Designing a minibinder against reactive intermediate/imine deaminase

The target was a reactive intermediate/imine deaminase from the Terrabacteria group, possibly a single domain of it.

Target sequence: MTNHCLGEGKNMATQVRTDSAPTPAGGYSQALVVNGLIFTAGMGPIDPATGQLVGQDIEEQTSLVLRNLDEVLRAGGSCLARVVKATVHLADLADFAVFDRTYRTLMSEPYPVRTTVGSTLPPGMLVEIDFVAVVDGDR

Starting binder, 90 residues: MKIKKVFLNDGKGLWVVAKLEDGKYHVILHYDKKKLTADKALDKALDFLAKALKGQLKAGADAKEIRKTIKVKAKSSKNLGYLHFVIPVK

Backbone model:
Amino acid sequence: MTNHCLGEGKNMATQVRTDSAPTPAGGYSQALVVNGLIFTAGMGPIDPATGQLVGQDIEEQTSLVLRNLDEVLRAGGSCLARVVKATVHLADLADFAVFDRTYRTLMSEPYPVRTTVGSTLPPGMLVEIDFVAVVDGDR
Amino acid sequence: MKIKKVFLNDGKGLWVVAKLEDGKYHVILHYDKKKLTADKALDKALDFLAKALKGQLKAGADAKEIRKTIKVKAKSSKNLGYLHFVIPVK
Repeated sequence: MTNHCLGEGKNMATQVRTDSAPTPAGGYSQALVVNGLIFTAGMGPIDPATGQLVGQDIEEQTSLVLRNLDEVLRAGGSCLARVVKATVHLADLADFAVFDRTYRTLMSEPYPVRTTVGSTLPPGMLVEIDFVAVVDGDR
Repeated sequence: MKIKKVFLNDGKGLWVVAKLEDGKYHVILHYDKKKLTADKALDKALDFLAKALKGQLKAGADAKEIRKTIKVKAKSSKNLGYLHFVIPVK
């Protein structure tokens, strides 16, 4: 007799999907909702309609990433104001100050806890972010 | 007391944030080019901002007055527009 995984045959998470944010380019979901929390994929500065990278500098790319994440969050019953954790990947840490200034313009206080790291990203992509946020008006 | 941030996502292709920093409201907006022209997106955003920030703007009380005084940085992709500008505090 083969063993089965705990949770087999039950959906442990609710998938979030919207055409207002980039379609996944691989084997992942835009976000999953689990236990009143929404976990997003890493999001780049991608035009949802074409799948193409857009934005000529870190400021423009950061704003588009946050716009894309807000669309995913809203599709899952959340929004940028409900984010509790941010993971930020920058292609070049020299962009940190401009990134953070743009990020602070778009995010709400109290700011989420955050990790910011330098990473190798696809060519032309300066920033990629994922979020964890609270769903359904409970804080 | 000054309003520090206002936000609009109208669900019809307009996404707007304005945040107070150093005596200016920094405004970023994205708009869906299939639904809005740059001019219409700007007008809708400024109408929202004039109402939401009433009494706080140097440029005065309505969208037409604000539009005359701002310099708009515009960029776009095929389907998504981006506008950036600042509005001084009164």

All structures and binding effects described here were computed, and none was measured.

Round 1 applied Phe7→Ser/Leu80→Asn/Tyr82→Phe to strands 1 and 5 of the starting binder, the initial template. That design could not be placed reliably on the target, so the old residues had no assignable contacts. The variant's predicted affinity stayed about level with the template's. Its placement was also uncertain, and the edits were dropped.

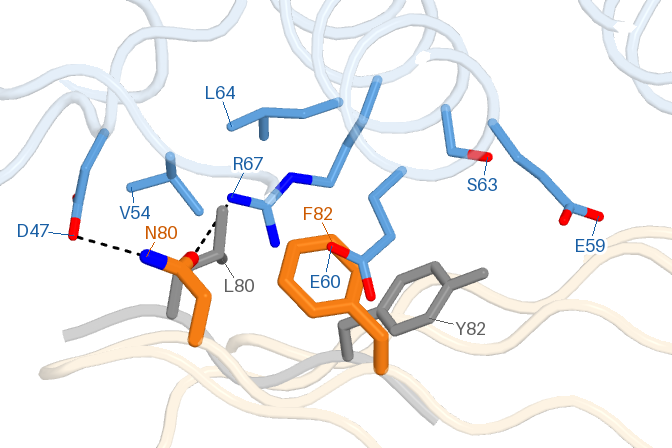
Binder edits Leu80→Asn and Tyr82→Phe, with old side chains in gray, new ones in orange, and target residues including Asp47, Glu60 and Ser63 in blue. Throughout, dashed lines are the polar contacts of just the one model drawn; a bond that most other predictions lack is treated as absent in the text.

Round 2 tried Lys5→Leu/Lys75→Asn/Leu80→Met on binder strands 1, 4 and 5, again with no known contacts to start from. The predicted call was reduced binding. No trustworthy complex emerged to explain the decline, and the template stood.

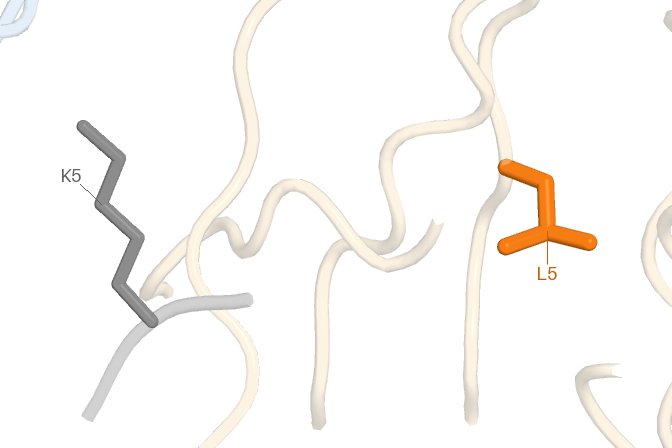
Lys5→Leu, with the old binder laid onto the new pose and no target residue near enough to draw.

Round 3 made Phe7→Met/His30→Ile on strands 1 and 3 of the still unplaced binder. With these edits, the complex was expected to be more stable, and the variant became the template. The binder now took up a definite position, with Met7 against target Asp70 and Ile30 against Ser63, Leu64 and Arg67 of a target helix. Nonpolar side chains plausibly suited this helix face, though this round alone could not divide the credit.

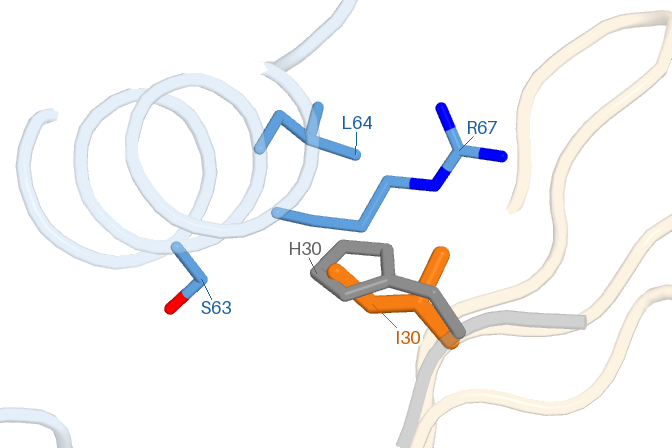
His30→Ile beside target Ser63, Leu64 and Arg67.

Round 4 introduced Trp15→Asp/His26→Tyr. Binder Trp15, on strand 2, had rested against target Leu66, Arg67, Asp70 and Leu106 and hydrogen-bonded to Asp70, while His26, on strand 3, only grazed target Thr105. The pair greatly weakened modelled binding and was discarded. The binder no longer had a dependable position. Swapping a large ring for a small acid beside target Asp70 was a likely cause, although the tyrosine may have contributed.

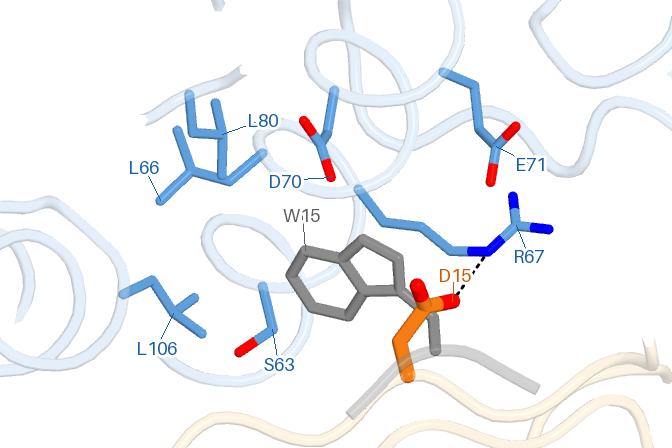
Trp15→Asp among target residues including Leu66, Arg67, Asp70 and Leu106.

Round 5 tested Val17→Phe on binder strand 2, where the valine touched target Leu106. The variant's computed affinity sank far below the template's, and the edit was rejected. No reliable arrangement of the two chains remained, suggesting that the space beside the leucine could not take an aromatic ring.

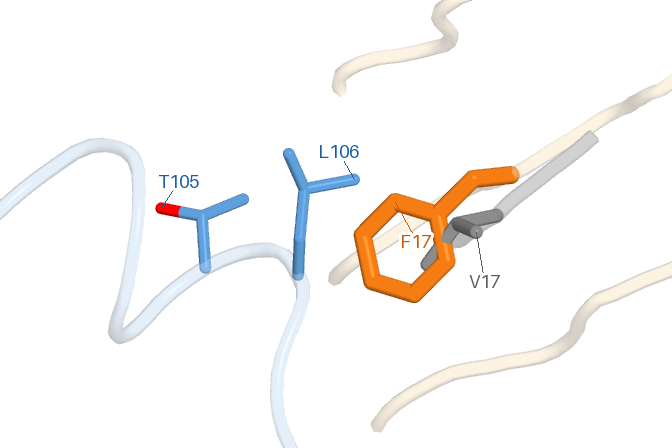
Val17→Phe near target Thr105 and Leu106.

Round 6 looked at Leu80→Ile on binder strand 5, where the leucine lay against Asp47 in a target loop. The prediction was enhanced binding, and the edit entered the template. Isoleucine met the same aspartate, so the contacts did not explain the gain. Its branching close to the backbone generally favors strands and may have steadied this one.

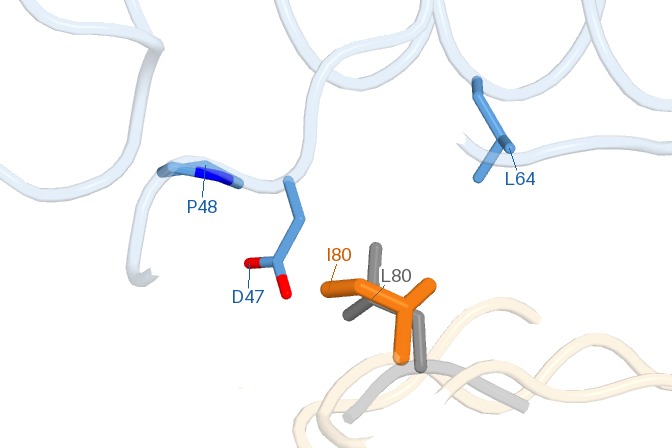
Binder Leu80→Ile with target Asp47, Pro48 and Leu64.

Round 7 made Asn9→Asp on binder strand 1. The asparagine had hydrogen-bonded to target Asp70 and Glu71 and leaned on Arg74. With the aspartate, the modelled complex was about as stable as before, and the template was unchanged. The new acid sat close to the like charges of target Asp70 and Glu71, while binder Lys5 gained contact with target Ser108. The contacts did not account for such tolerance of repulsion, but aspartate's close match to asparagine in shape may have helped.

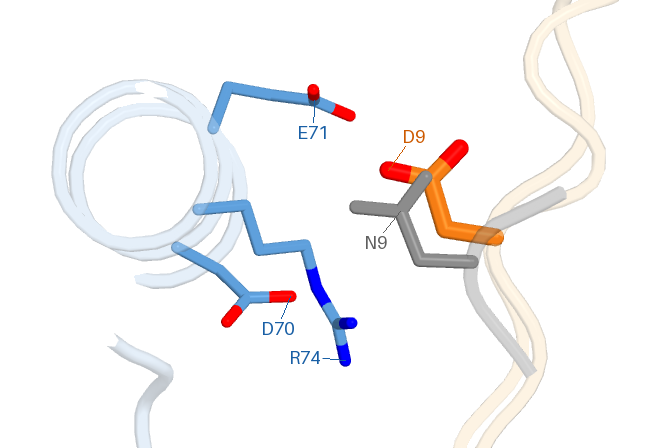
Asn9→Asp facing target Asp70, Glu71 and Arg74.

Round 8 tried the reversion Ile30→His, removing the binder isoleucine that covered target Ser63, Leu64 and Arg67. This sharply weakened predicted binding, so Ile30 stayed. Histidine touched the same residues and even added a hydrogen bond to Ser63. Burying a polar ring there probably cost more than the bond returned. The single edit showed that Ile30 mattered in its own right, while the contribution of Met7 remained unknown.

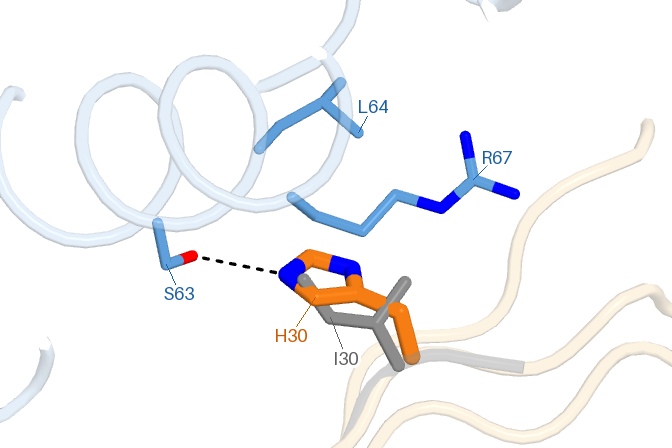
Ile30→His against target Ser63, Leu64 and Arg67.

Round 9 combined Trp15→Arg/Glu21→Gln/Lys75→His. Binder Trp15 had bonded to target Asp70 amid the target's Leu66, Arg67, Leu80 and Leu106. Binder Glu21 brushed target Thr105, and binder Lys75 formed a salt bridge with target Asp57 and lay along Glu60. Predicted affinity fell far below the template's, and the edits were dropped. The variant could not be positioned with confidence. Losing the tryptophan was a plausible cause, as in round 4, but neither round isolated it.

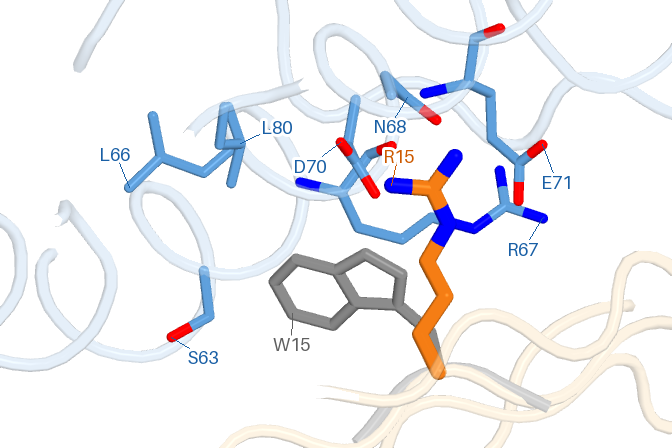
Trp15→Arg, with the variant laid onto the earlier design's pose, near target Leu66, Arg67, Asp70 and Leu80.

Round 10 tested Asn9→Thr, replacing the binder amide that bonded to target Asp70 and Glu71 and touched Arg74. The predicted call was much reduced binding, and Asn9 was retained. Threonine kept only the bond to Glu71, while binder Met7 gained contact with the target's Leu80. Since aspartate had been tolerated without the original bonds, threonine's branched shape seemed a likelier cause than lost bonding alone.

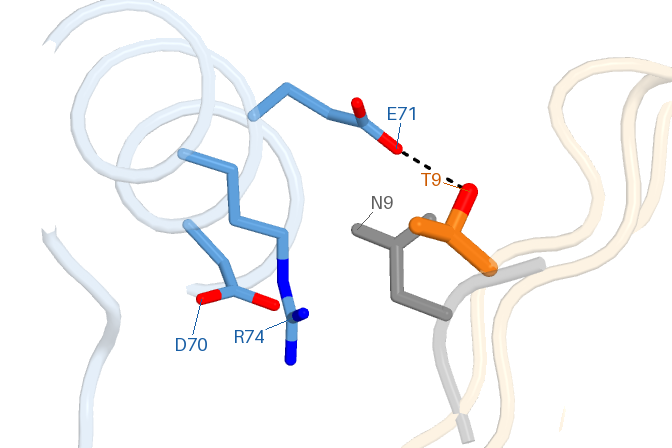
Asn9→Thr beside target Asp70, Glu71 and Arg74.

Round 11 put Asn9→Phe at the same binder site, next to target Asp70, Glu71 and Arg74. With phenylalanine, the complex was expected to be far less stable, and the edit was set aside. No credible placement survived. A bulky nonpolar ring probably fitted poorly against this charged stretch of helix.

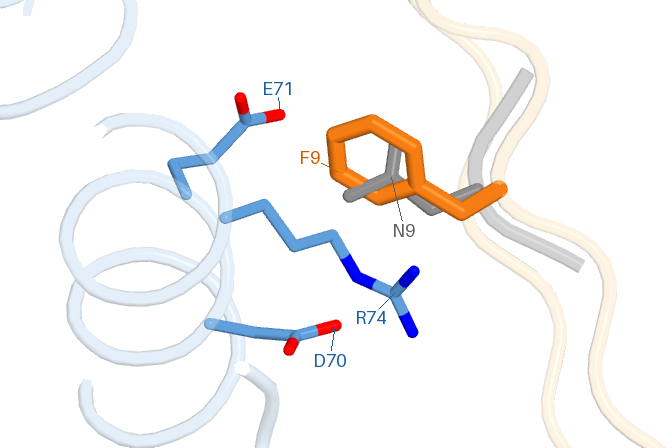
Asn9→Phe near target Asp70, Glu71 and Arg74.

Round 12 made Lys5→Gln on binder strand 1. The lysine had touched target Leu106 and hydrogen-bonded to Ser108 and the backbone of Leu106 and Met107. The edit greatly strengthened predicted binding and joined the template. Glutamine kept those bonds and also reached the backbone of target Thr105. Elsewhere, binder Glu21 gained a salt bridge with target Arg104, and binder Tyr82 a hydrogen bond to target Glu59. An amide both donates and accepts hydrogen bonds, which likely suited the backbone exposed where this target helix ended.

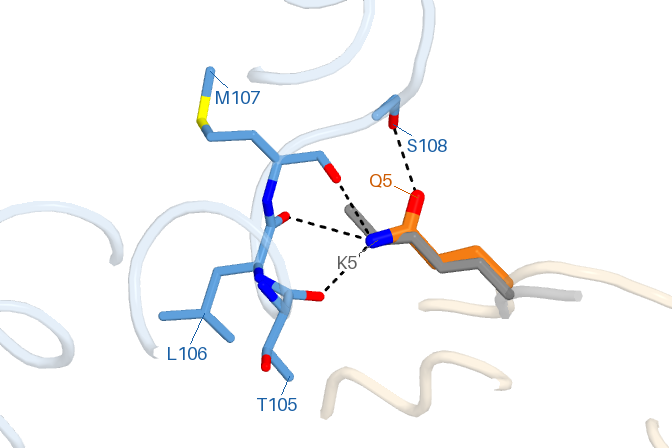
Lys5→Gln alongside target Thr105, Leu106, Met107 and Ser108.

Round 13 tried the reversion Ile80→Leu, where the binder isoleucine met target Asp47. The variant's predicted affinity dropped below the template's, so Ile80 stayed. Leucine still touched Asp47, though binder Tyr82 lost its bond to target Glu59. The result agreed with round 6 and again hinted at a preference of shape.

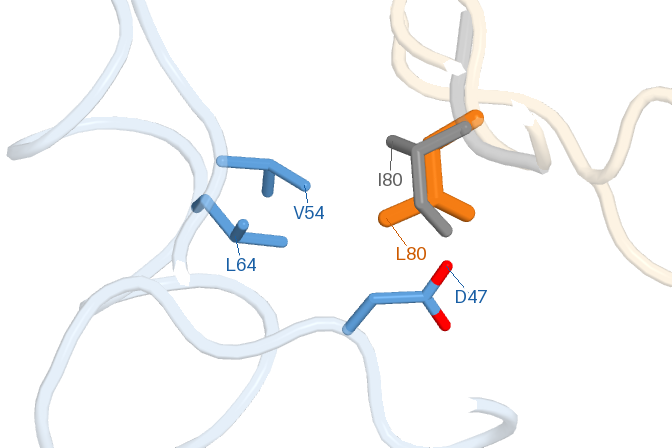
Binder Ile80→Leu with target Asp47, Val54 and Leu64.

Round 14 looked at Ser77→Thr in a binder loop, where the serine sat against target Val54. The computed verdict was reduced binding, and the edit was not kept. Threonine also touched Val54, but binder Tyr82 and His84 lost their hydrogen bonds to target Glu59. The added methyl group may have nudged the adjoining strand.

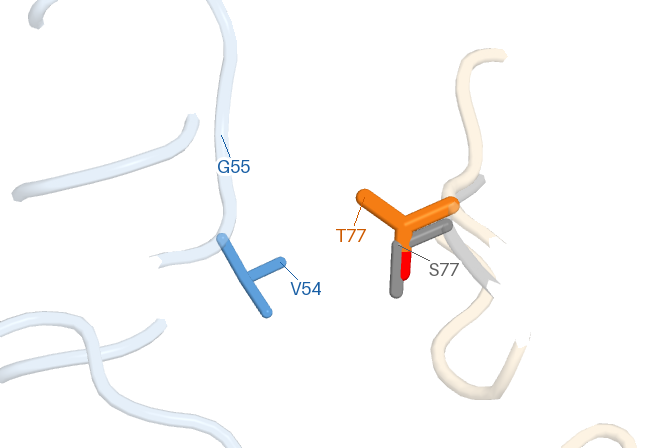
Ser77→Thr next to target Val54 and Gly55.

Round 15 combined His26→Asn/Ala52→Lys/Thr69→Ser. Binder His26 had scarcely reached target Thr105, and Ala52 and Thr69, on the binder's helices, had no lasting target contact. With these edits, the modelled complex was more stable, and all were carried into the template. Asn26 nestled against target Thr105 and hydrogen-bonded to it, while Lys52 and Ser69 stayed off the interface. Binder Glu21 traded its salt bridge with target Arg104 for a bond to Thr105, and the bonds to target Glu59 disappeared, so those contacts seemed dispensable. The closer polar fit around Thr105 was a plausible reason, but no edit was tested alone.

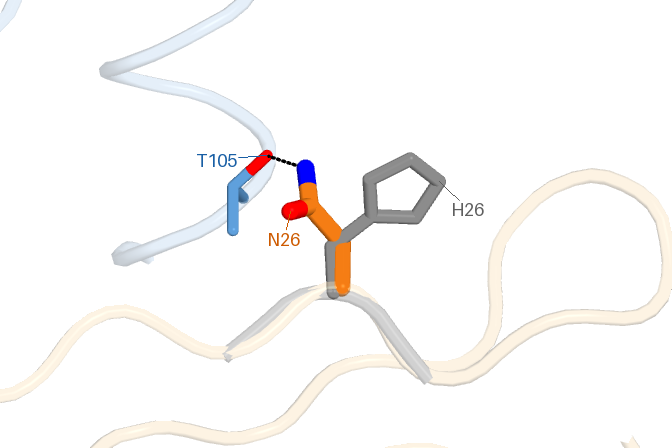
His26→Asn beside target Thr105.

Round 16 introduced Val17→Gln/Lys75→His/Tyr82→His. Binder Val17 had touched target Leu106, Lys75 had paired with target Asp57 and lain along Glu60, and Tyr82 had covered target Glu60 and Ser63. The set severely weakened predicted binding and was discarded. Gln17 still met Leu106, His75 exchanged the salt bridge for a hydrogen bond to Glu60, and His82 reached only Glu60. Binder Gln5 lost its bonds to the target backbone at Thr105 and Met107, and binder Glu21 its bond to Thr105. A polar group against the leucine and the missing charge pair could each have contributed.

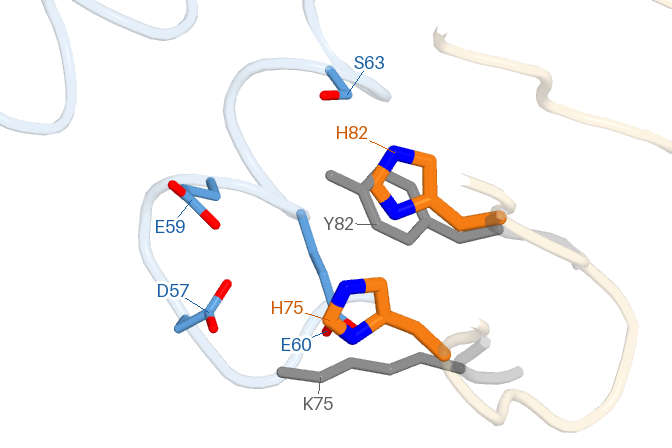
Tyr82→His and Lys75→His with target Asp57, Glu59, Glu60 and Ser63.

Round 17 made Asn26→His/Ile30→His/Asp39→Lys. Binder Asn26 had bonded to target Thr105, Ile30 had covered target Ser63, Leu64 and Arg67, and Asp39, on binder helix 1, had no persistent contact. Computed affinity sank far below the template's, and none of the edits was kept. His26 only skimmed Thr105, His30 added bonds to Ser63 and the Leu64 backbone, and Lys39 found no partner. Binder Lys19 and His84 gained polar links to target Glu109 and Glu59 respectively, while binder Glu21 lost its bond to target Thr105 and Tyr82 its contact with target Ser63. Given round 8, His30 could have caused much of the drop.

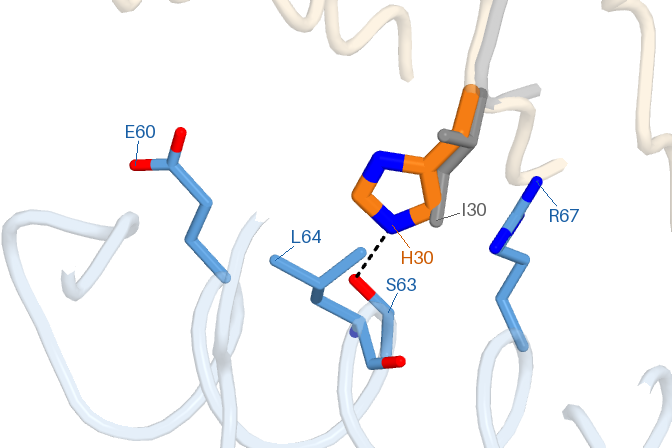
Ile30→His among target Glu60, Ser63, Leu64 and Arg67.

Round 18 tested Ile28→Gln on binder strand 3, where the isoleucine pressed on target Leu106. The predicted call was reduced binding, and Ile28 stayed. Glutamine still touched Leu106 and bonded to target Thr105, and contacts appeared elsewhere with target Gln52, Gly55 and Ser108. However, binder Gln5 and Glu21 lost the same bonds as in round 16. A polar side chain beside Leu106 probably made a poorer hydrophobic partner and disturbed the neighboring bonds.

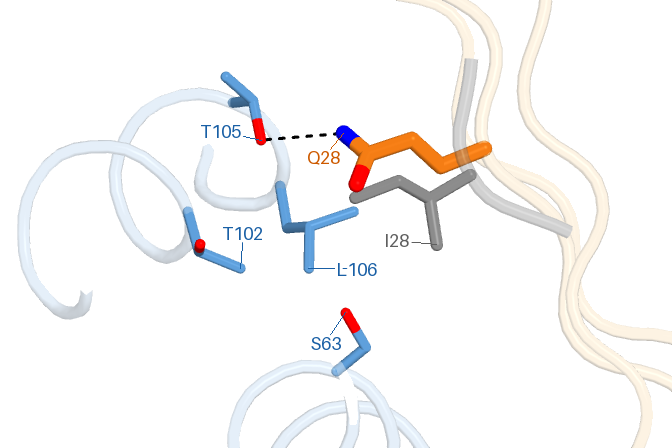
Ile28→Gln near target Ser63, Thr102, Thr105 and Leu106.

The best design overall was the template from round 15, carrying Lys5→Gln/Phe7→Met/His26→Asn/His30→Ile/Ala52→Lys/Thr69→Ser/Leu80→Ile. Its predicted binding was far better than the starting binder's, and its interface was modelled with confidence.

Final sequence: MKIKQVMLNDGKGLWVVAKLEDGKYNVILIYDKKKLTADKALDKALDFLAKKLKGQLKAGADAKEIRKSIKVKAKSSKNIGYLHFVIPVK

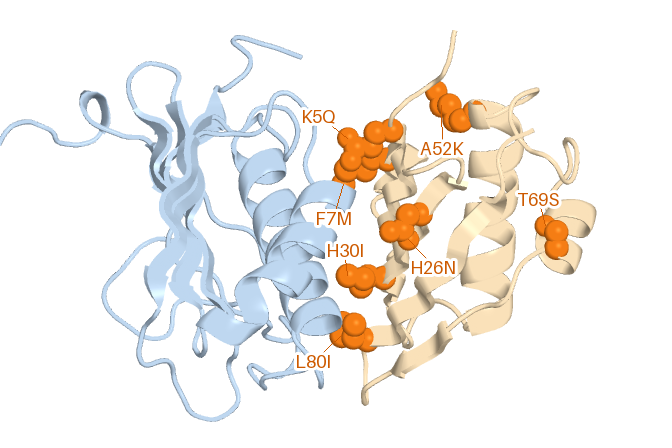
The whole final complex, with the target in pale blue, the binder in pale orange and the side chains that differ from the start as orange spheres.

The predictions favored a binder sheet with a nonpolar center laid across the target's helices. Binder Ile30, against target Ser63, Leu64 and Arg67, had strong support, and aliphatic Val17 and Ile28 suited target Leu106. Binder Trp15 spanned the target's leucines and bonded to Asp70, although it was only ever replaced alongside other edits.

Around that center, the predictions favored neutral amides on the binder: Gln5 for the target backbone from Thr105 to Met107, Asn9 beside target Glu71 and Arg74 (where aspartate did about as well), and, less certainly, Asn26 on target Thr105. At the target's loops they preferred binder Ile80 over leucine on Asp47 and binder Ser77 over threonine on Val54. Binder Lys75, paired with target Asp57, and Tyr82, on target Glu60 and Ser63, looked worth keeping on the evidence of combined edits only. The predictions argued against phenylalanine at binder positions 9 and 17, threonine at 9, glutamine at 28 and histidine at 30, even where a polar replacement brought new hydrogen bonds.